Interviewer: The target is the PX domain of rat sorting nexin-17: MHFSIPETESRSGDSGGSTYVAYNIHVNGVLHCRVRYSQLLGLHEQLRKEYGANVLPAFPPKKLFSLTPAEVEQRREQLEKYMQAVRQDPLLGSSETFNSFLRRAQQET

The starting binder is a nanobody: EVQLVESGGGVVQPGGSLRLSCAASGFTIGDRNMYWYRQAAGIERELIASIYVFDFTNYVDSVKGRFTISRDNSENTMYLQMNSLRAEDTGLYYCTADDDDGGSPSSGELKYWGQGTLVTVSS

Here is the predicted structure of the unmutated complex.
Amino acid sequence: MHFSIPETESRSGDSGGSTYVAYNIHVNGVLHCRVRYSQLLGLHEQLRKEYGANVLPAFPPKKLFSLTPAEVEQRREQLEKYMQAVRQDPLLGSSETFNSFLRRAQQET
Amino acid sequence: EVQLVESGGGVVQPGGSLRLSCAASGFTIGDRNMYWYRQAAGIERELIASIYVFDFTNYVDSVKGRFTISRDNSENTMYLQMNSLRAEDTGLYYCTADDDDGGSPSSGELKYWGQGTLVTVSS
């Protein structure tokens, strides 16, 4: 099972006046789900609680301001590496937390 | 305009319970990570509980097992149920929310804060 995030999309937020970046997660080359940074942060924080910070891959930090297109691309690469590393880890990749996240994200896409 | 309004604070004896509310407007609470912070006199605000999108939760050790964060999407309100209260829980309690792609700033730089609700635990 190979994860990639080949693209991002700008989408409208719940307030109607703001946008957010969706990260399009593909599994074996097929679009699986679209997620936003905050959803992946929730996943990361839950895995960190369950397994400890030392076993987690690096997660891209929050920013103080809206990201530039270059910063979005940098974050996309970092999130892609993060998801690939989690999937490949024997504990993290088999965890109910990781697998339930993927199911919920797919249902919402 | 995003607004957060805390309520439910008060004076209680040690061992008592309170439920704090955080009423949100201008956004849907289920779409954001949300947090409870507290501030004792002379101390910086500290994160005590988090609720993430998909309802994952986290707590600092000092409140784990005693406090429960939750939310009710139909009322657009987050809660903090506080049980077995102690004197060290005294402080001003704030709710806050992430900006989705924006701020994950250091303490005090989260964009949306309420005025706080005071909890006093005294014998």

Designer: Every structure and effect on binding here is a prediction model's judgment, not a measurement.

Interviewer: Numbering sequentially along each chain, what does changing binder asparagine 33 to threonine in CDR1 do?

Designer: Predicted binding stays about the same. The model cannot place either version reliably, so contacts offer no explanation.

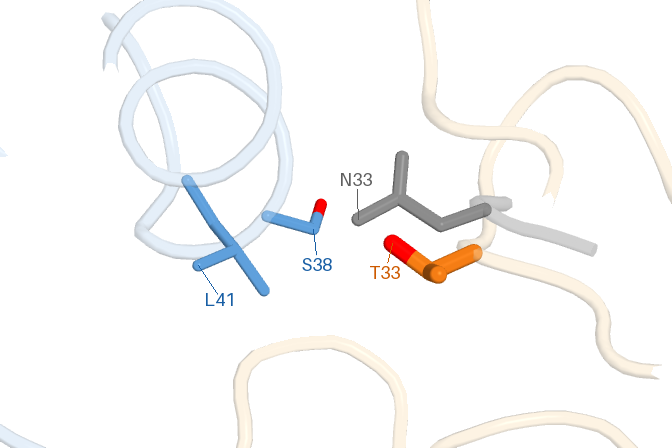
Asparagine 33 to threonine, with the old side chain gray, the new one orange, and target Ser38 and Leu41 blue. Throughout, dashed lines are the polar contacts of just the one model drawn; the discussion ignores those that don't recur across predictions.

Interviewer: And asparagine 58 to tryptophan, in CDR2?

Designer: The calculation probably disfavors it. Tryptophan is much bulkier, but what it would meet is uncertain.

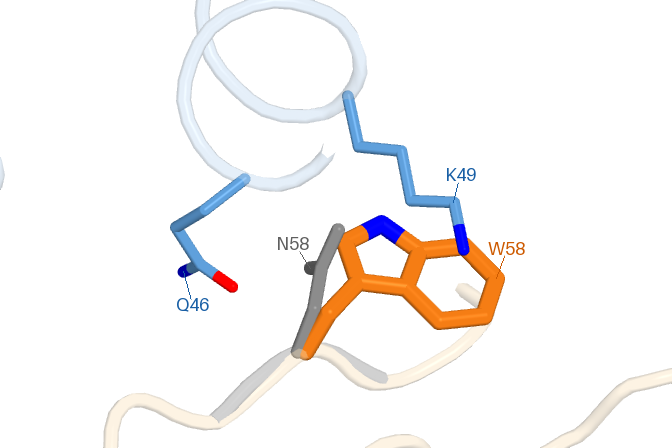
Asparagine 58 to tryptophan, old binder overlaid on the new pose, with target Gln46 and Lys49.

Interviewer: What about phenylalanine 54 to leucine, also in CDR2?

Designer: It is predicted to weaken binding. The aromatic ring may supply packing that leucine cannot, though neither version docks convincingly.

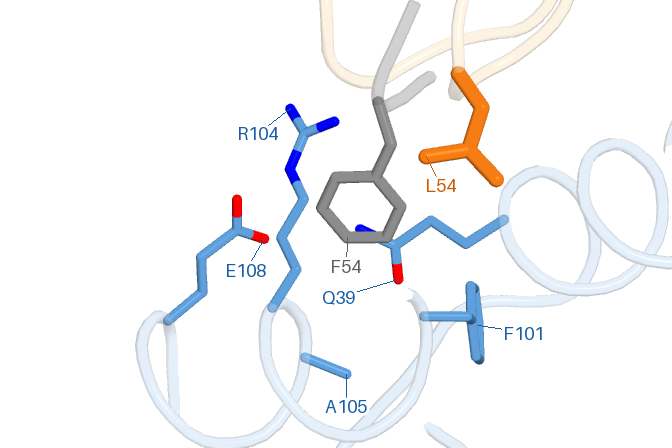
Phenylalanine 54 to leucine, with target Phe101, Arg104 and Glu108.

Interviewer: How does glycine 103 to aspartate fare in CDR3?

Designer: The prediction hardly moves. Adding a negative charge here leaves the binder's placement unresolved.

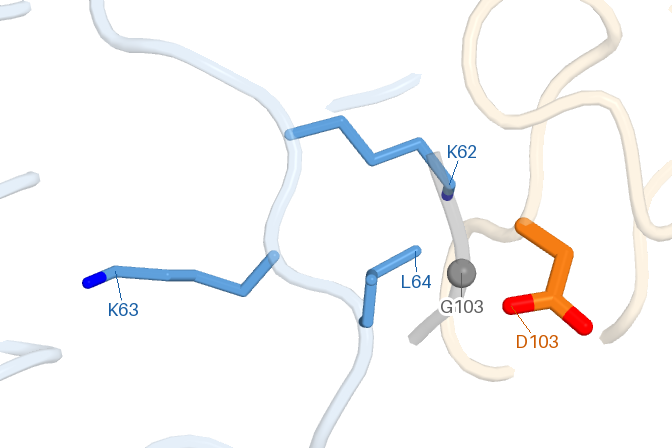
Glycine 103 to aspartate, with target Lys62, Lys63 and Leu64.

Interviewer: And phenylalanine 56 to threonine, in CDR2?

Designer: That is a predicted loss. There are no dependable contacts to compare, but a small polar side chain may be a poor substitute for a ring.

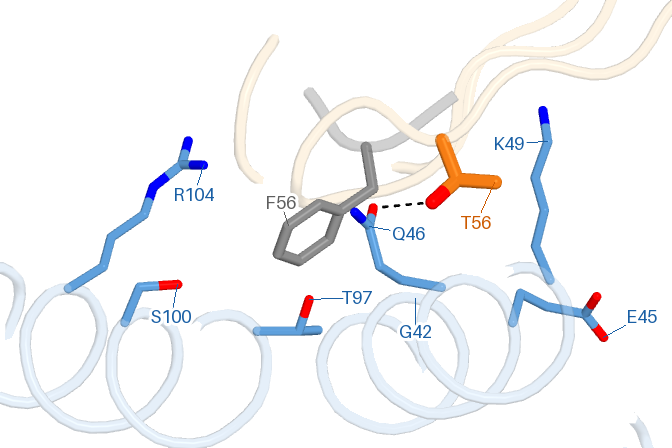
Phenylalanine 56 to threonine, with target Gly42, Gln46 and Thr97.

Interviewer: What about asparagine 33 to alanine?

Designer: Like threonine, it is roughly neutral in the calculation. With the binder still unsettled, that says little about Asn33 in a formed interface.

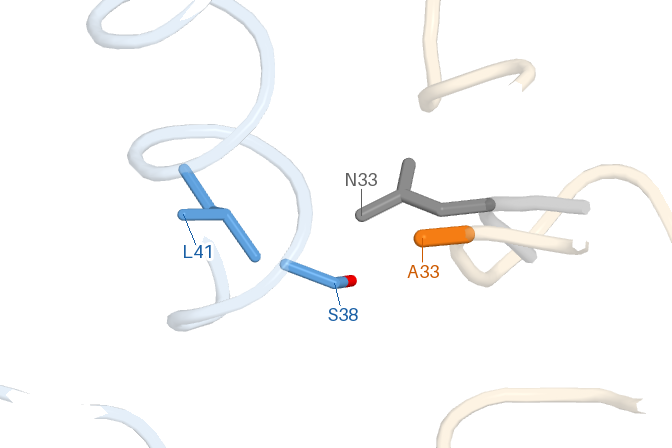
Asparagine 33 to alanine, with target Ser38 and Leu41.

Interviewer: One mutant combines tyrosine 35 to aspartate in CDR1 with tyrosine 52 to arginine and threonine 57 to tyrosine in CDR2. What happens?

Designer: It is probably a predicted loss, so the starting design stays. Two aromatic residues become charged, but no change is isolated and the docking remains doubtful.

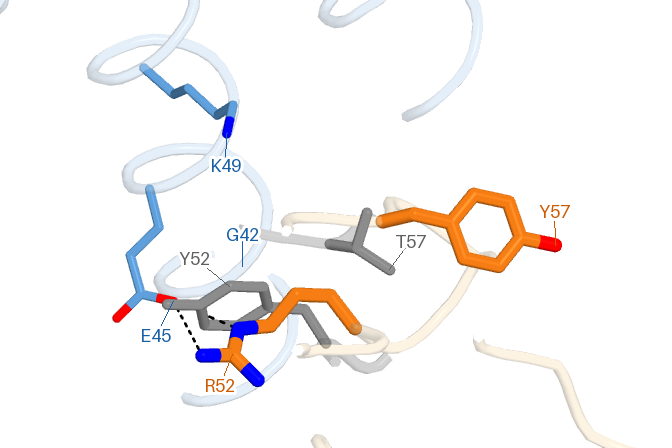
Tyrosine 52 to arginine and threonine 57 to tyrosine, with target Gly42, Glu45 and Lys49.

Interviewer: What about asparagine 58 to tyrosine, with glycine 103 to valine and glutamate 109 to serine in CDR3?

Designer: Together they are predicted to strengthen binding, and this becomes the best design so far. The binder now takes a defined position, its Val103 grazing target Ser66 and Leu67, while its Tyr58 and Ser109 make no lasting contact. This mutant alone cannot apportion the credit.

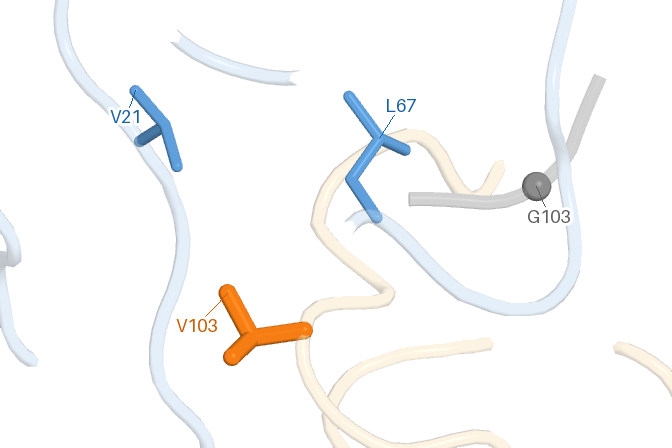
Glycine 103 to valine, old binder overlaid on the new pose, with target Val21 and Leu67.

Interviewer: On that design, what do phenylalanine 56 to tyrosine and, in CDR3, glycine 102 to threonine and lysine 111 to phenylalanine do?

Designer: The set is probably disfavored by the calculation. Binder Phe56 rests against target Gln46, while Tyr56 also reaches Gly42, Leu43 and Thr97. From previously unengaged positions, Thr102 meets target Ser18, Thr19 and Tyr20, and Phe111 meets target Leu64.

However, the binder shifts. It picks up contacts with target Ser15 and Lys49, but its Asp101 loses both its packing against target Tyr20 and its hydrogen bond to the Val21 backbone. Those losses may outweigh the additions.

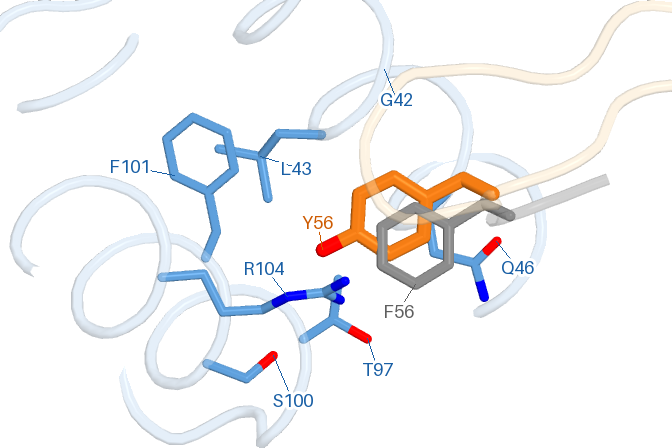
Phenylalanine 56 to tyrosine, with target Gly42, Leu43, Gln46 and Thr97.

Interviewer: And tyrosine 52 to lysine, phenylalanine 56 to leucine and, in CDR3, aspartate 100 to phenylalanine?

Designer: The predicted loss is large, and the binder no longer docks reliably. Beforehand, its Tyr52 lies against target Gly42 and Glu45, its Phe56 meets target Gln46, and its Asp100 brushes target Arg36, Tyr37 and Ser38. Taking both rings off that helix could hurt, as could removing an acid near arginine.

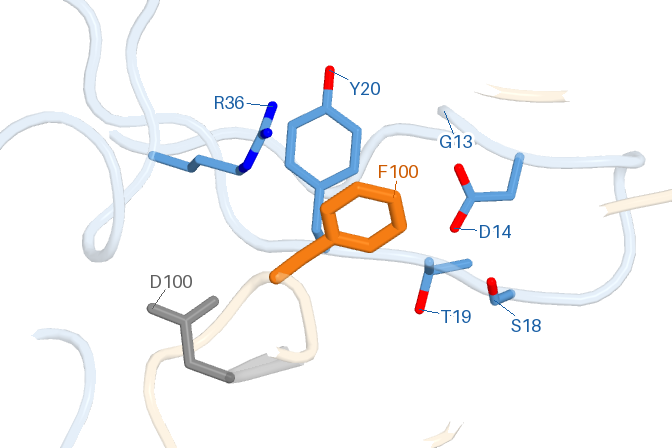
Aspartate 100 to phenylalanine, old binder overlaid on the new pose, with target Tyr20 and Arg36.

Interviewer: What about reverting valine 103 to glycine?

Designer: That is predicted to weaken binding sharply, and the defined pose disappears even with binder Tyr58 and Ser109 retained. Valine therefore matters, although its light touch on target Ser66 and Leu67 hardly explains why. It may restrain a loop that glycine leaves too flexible.

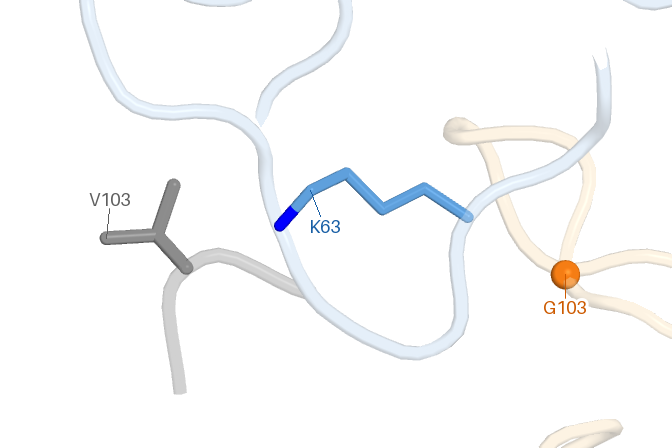
Valine 103 to glycine, old binder overlaid on the new pose, with target Lys63.

Interviewer: And glycine 26 to histidine, in CDR1?

Designer: Predicted binding is essentially unchanged, so glycine stays. His26 adds a backbone hydrogen bond to target Ser15. Binder Asp31 gains packing against target Arg36 but approaches the like-charged Glu108. Binder Phe54 trades target Glu108 for Ala105, and binder Asn33 loses its packing against target Ser38. These effects may cancel.

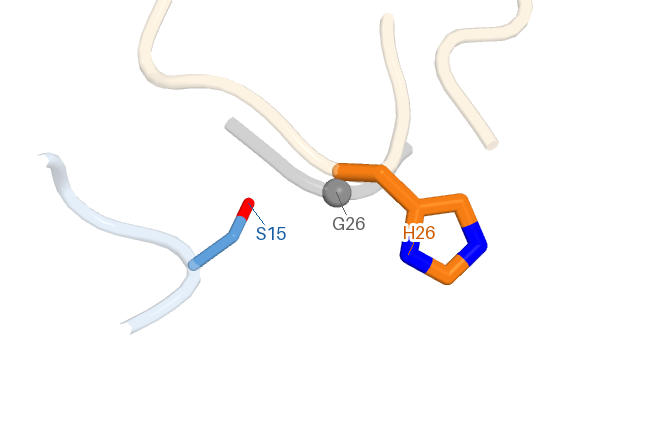
Glycine 26 to histidine, with target Ser15.

Interviewer: How about asparagine 33 to glutamine, serine 109 to glutamate and lysine 111 to phenylalanine?

Designer: The calculation strongly disfavors this mutant and cannot place it with confidence. Of the three original residues, only Asn33 steadily touches the target, nestling against Ser38 and hydrogen bonding to its backbone. Glutamine may be too long for that, but the other changes could contribute.

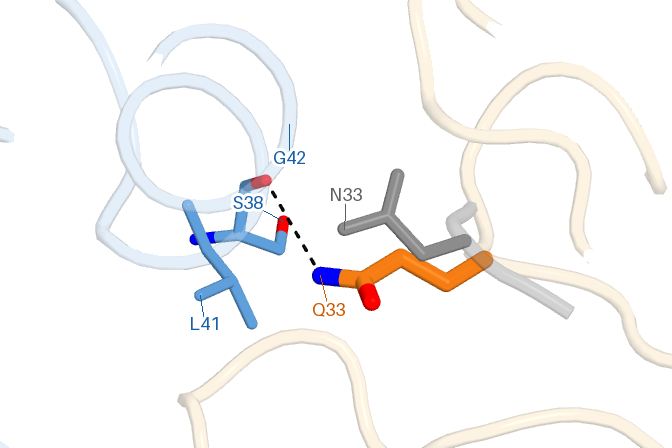
Asparagine 33 to glutamine, with target Ser38, Leu41 and Gly42.

Interviewer: What does aspartate 101 to tyrosine do in CDR3?

Designer: It brings a predicted loss, and the pose becomes uncertain. Asp101 sits against target Tyr20 and hydrogen bonds to the Val21 backbone. A short carboxylate suits that strand, and a bulky phenol presumably cannot match its geometry.

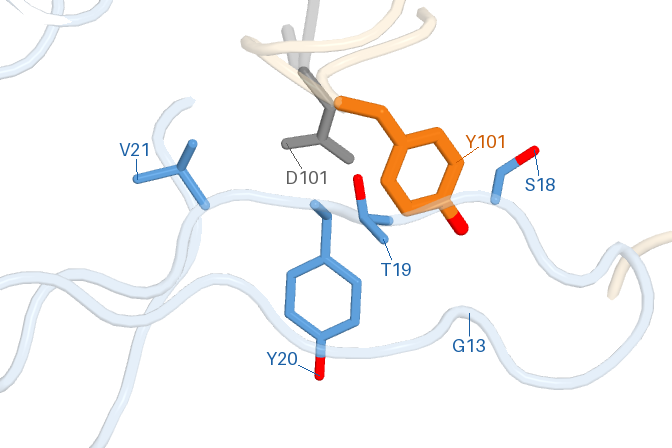
Aspartate 101 to tyrosine, with target Tyr20 and Val21.

Interviewer: And lysine 111 to aspartate?

Designer: That is a predicted gain, and it joins the best design so far. Neither residue holds a target contact, so the cause seems indirect. The charge reversal might suit a site rich in lysine and arginine, or alter how CDR3 sits.

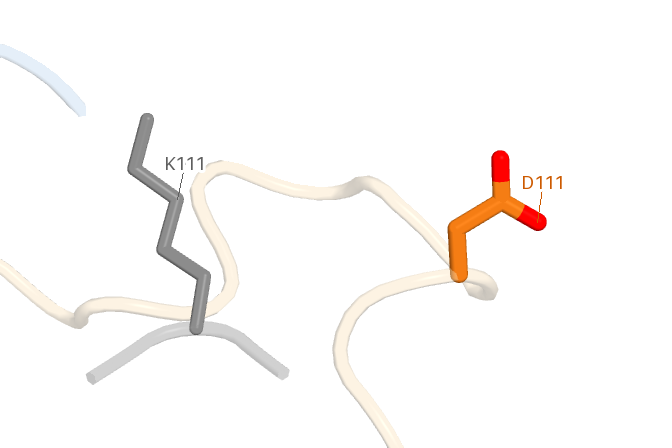
Lysine 111 to aspartate, old binder overlaid on the new pose, with no target residue close enough to draw.

Interviewer: What about phenylalanine 56 to glutamine?

Designer: Binding is predicted to weaken greatly. In the best design so far, Phe56 covers target Gly42, Leu43, Gln46 and Thr97, whereas the mutant finds no reliable placement. As with threonine, losing the broad, flat ring is a plausible cause.

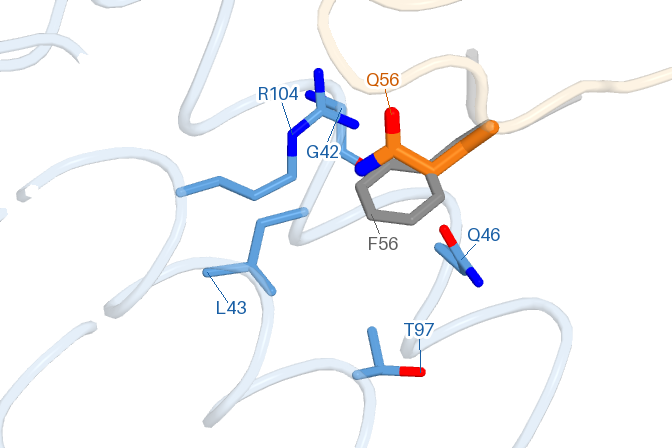
Phenylalanine 56 to glutamine, with target Gly42, Leu43, Gln46 and Thr97.

Interviewer: And glycine 102 to arginine?

Designer: It is a large predicted loss, with the docking again in doubt. Binder Gly102 now forms a main-chain hydrogen bond with the backbone of target Lys63. Arginine may crowd that close approach or add unwelcome positive charge.

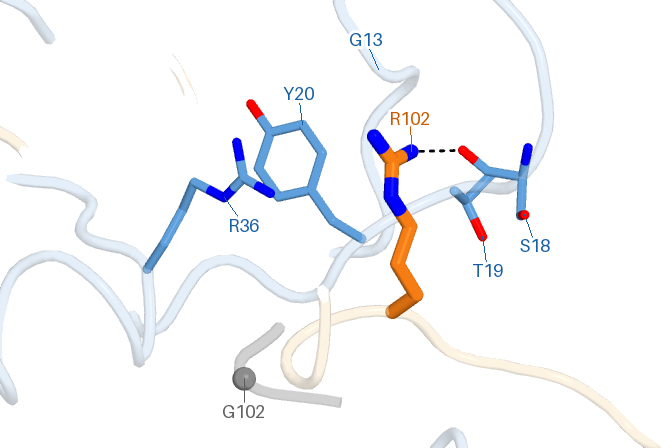
Glycine 102 to arginine, old binder overlaid on the new pose, with target Thr19, Tyr20 and Arg36.

Interviewer: What about phenylalanine 56 to tyrosine by itself?

Designer: The calculation favors it, and it is kept. Tyr56 still lies against target Gly42 and Gln46 but gives up Leu43 and Thr97, so contacts do not explain the gain. A ring with a polar tip may suit this partly polar surface. Its earlier appearance, in a probable loss, involved two other changes and lacked Asp111.

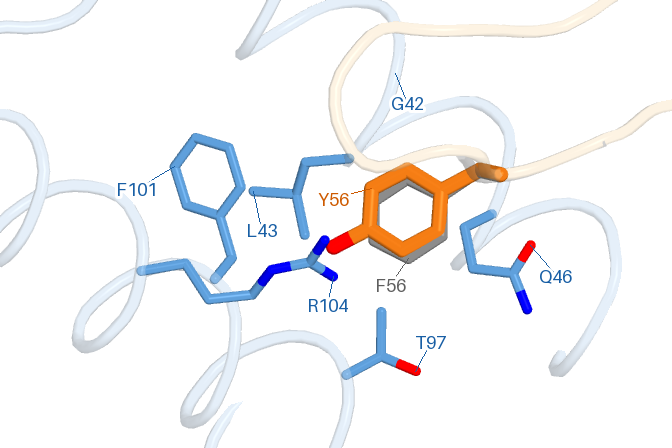
Phenylalanine 56 to tyrosine, with target Gly42, Leu43, Gln46 and Thr97.

Interviewer: Which design comes out best overall?

Designer: The one carrying Tyr56, Tyr58, Val103, Ser109 and Asp111. It is predicted to bind far better than the start, with moderate confidence in its interface: EVQLVESGGGVVQPGGSLRLSCAASGFTIGDRNMYWYRQAAGIERELIASIYVFDYTYYVDSVKGRFTISRDNSENTMYLQMNSLRAEDTGLYYCTADDDDGVSPSSGSLDYWGQGTLVTVSS

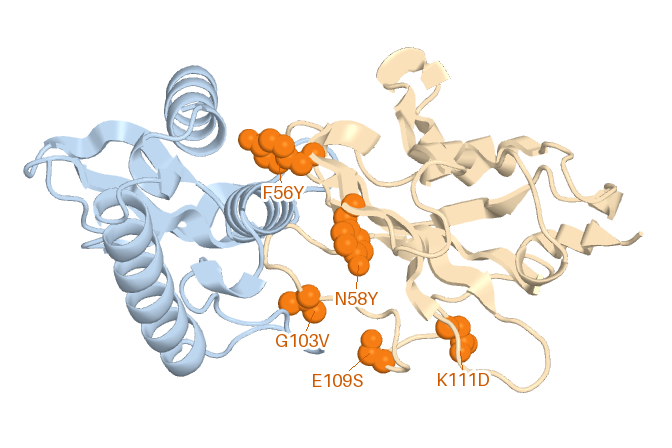
The whole final complex, target pale blue and binder pale orange, with side chains that differ from the start as orange spheres.

Interviewer: What does this target want from a binder?

Designer: The predictions favor CDR2 aromatics against the target's helices: Tyr52 on target Leu41, Gly42 and Glu45, Phe54 on target Phe101, Arg104 and Glu108, and Tyr56 on target Gly42 and Gln46. CDR1 supplies hydrogen bonds, from Asn33 to the backbone of target Ser38 and from Tyr35 to target Lys62.

In CDR3 they favor short acidic side chains. Binder Asp98 and Asp100 form salt bridges with target Lys62 and Arg36 respectively, though neither is tested alone, and binder Asp101 holds the backbone of target Val21. They also favor glycine at binder position 102, beside target Lys63, valine at 103, now against target Phe65, and aspartate at 111, despite its lack of contact.

They argue against removing the rings at binder positions 54 and 56, adding bulk at 101 or 102, and returning 103 to glycine. Extra contacts alone do not ensure a predicted gain, especially when existing ones are lost.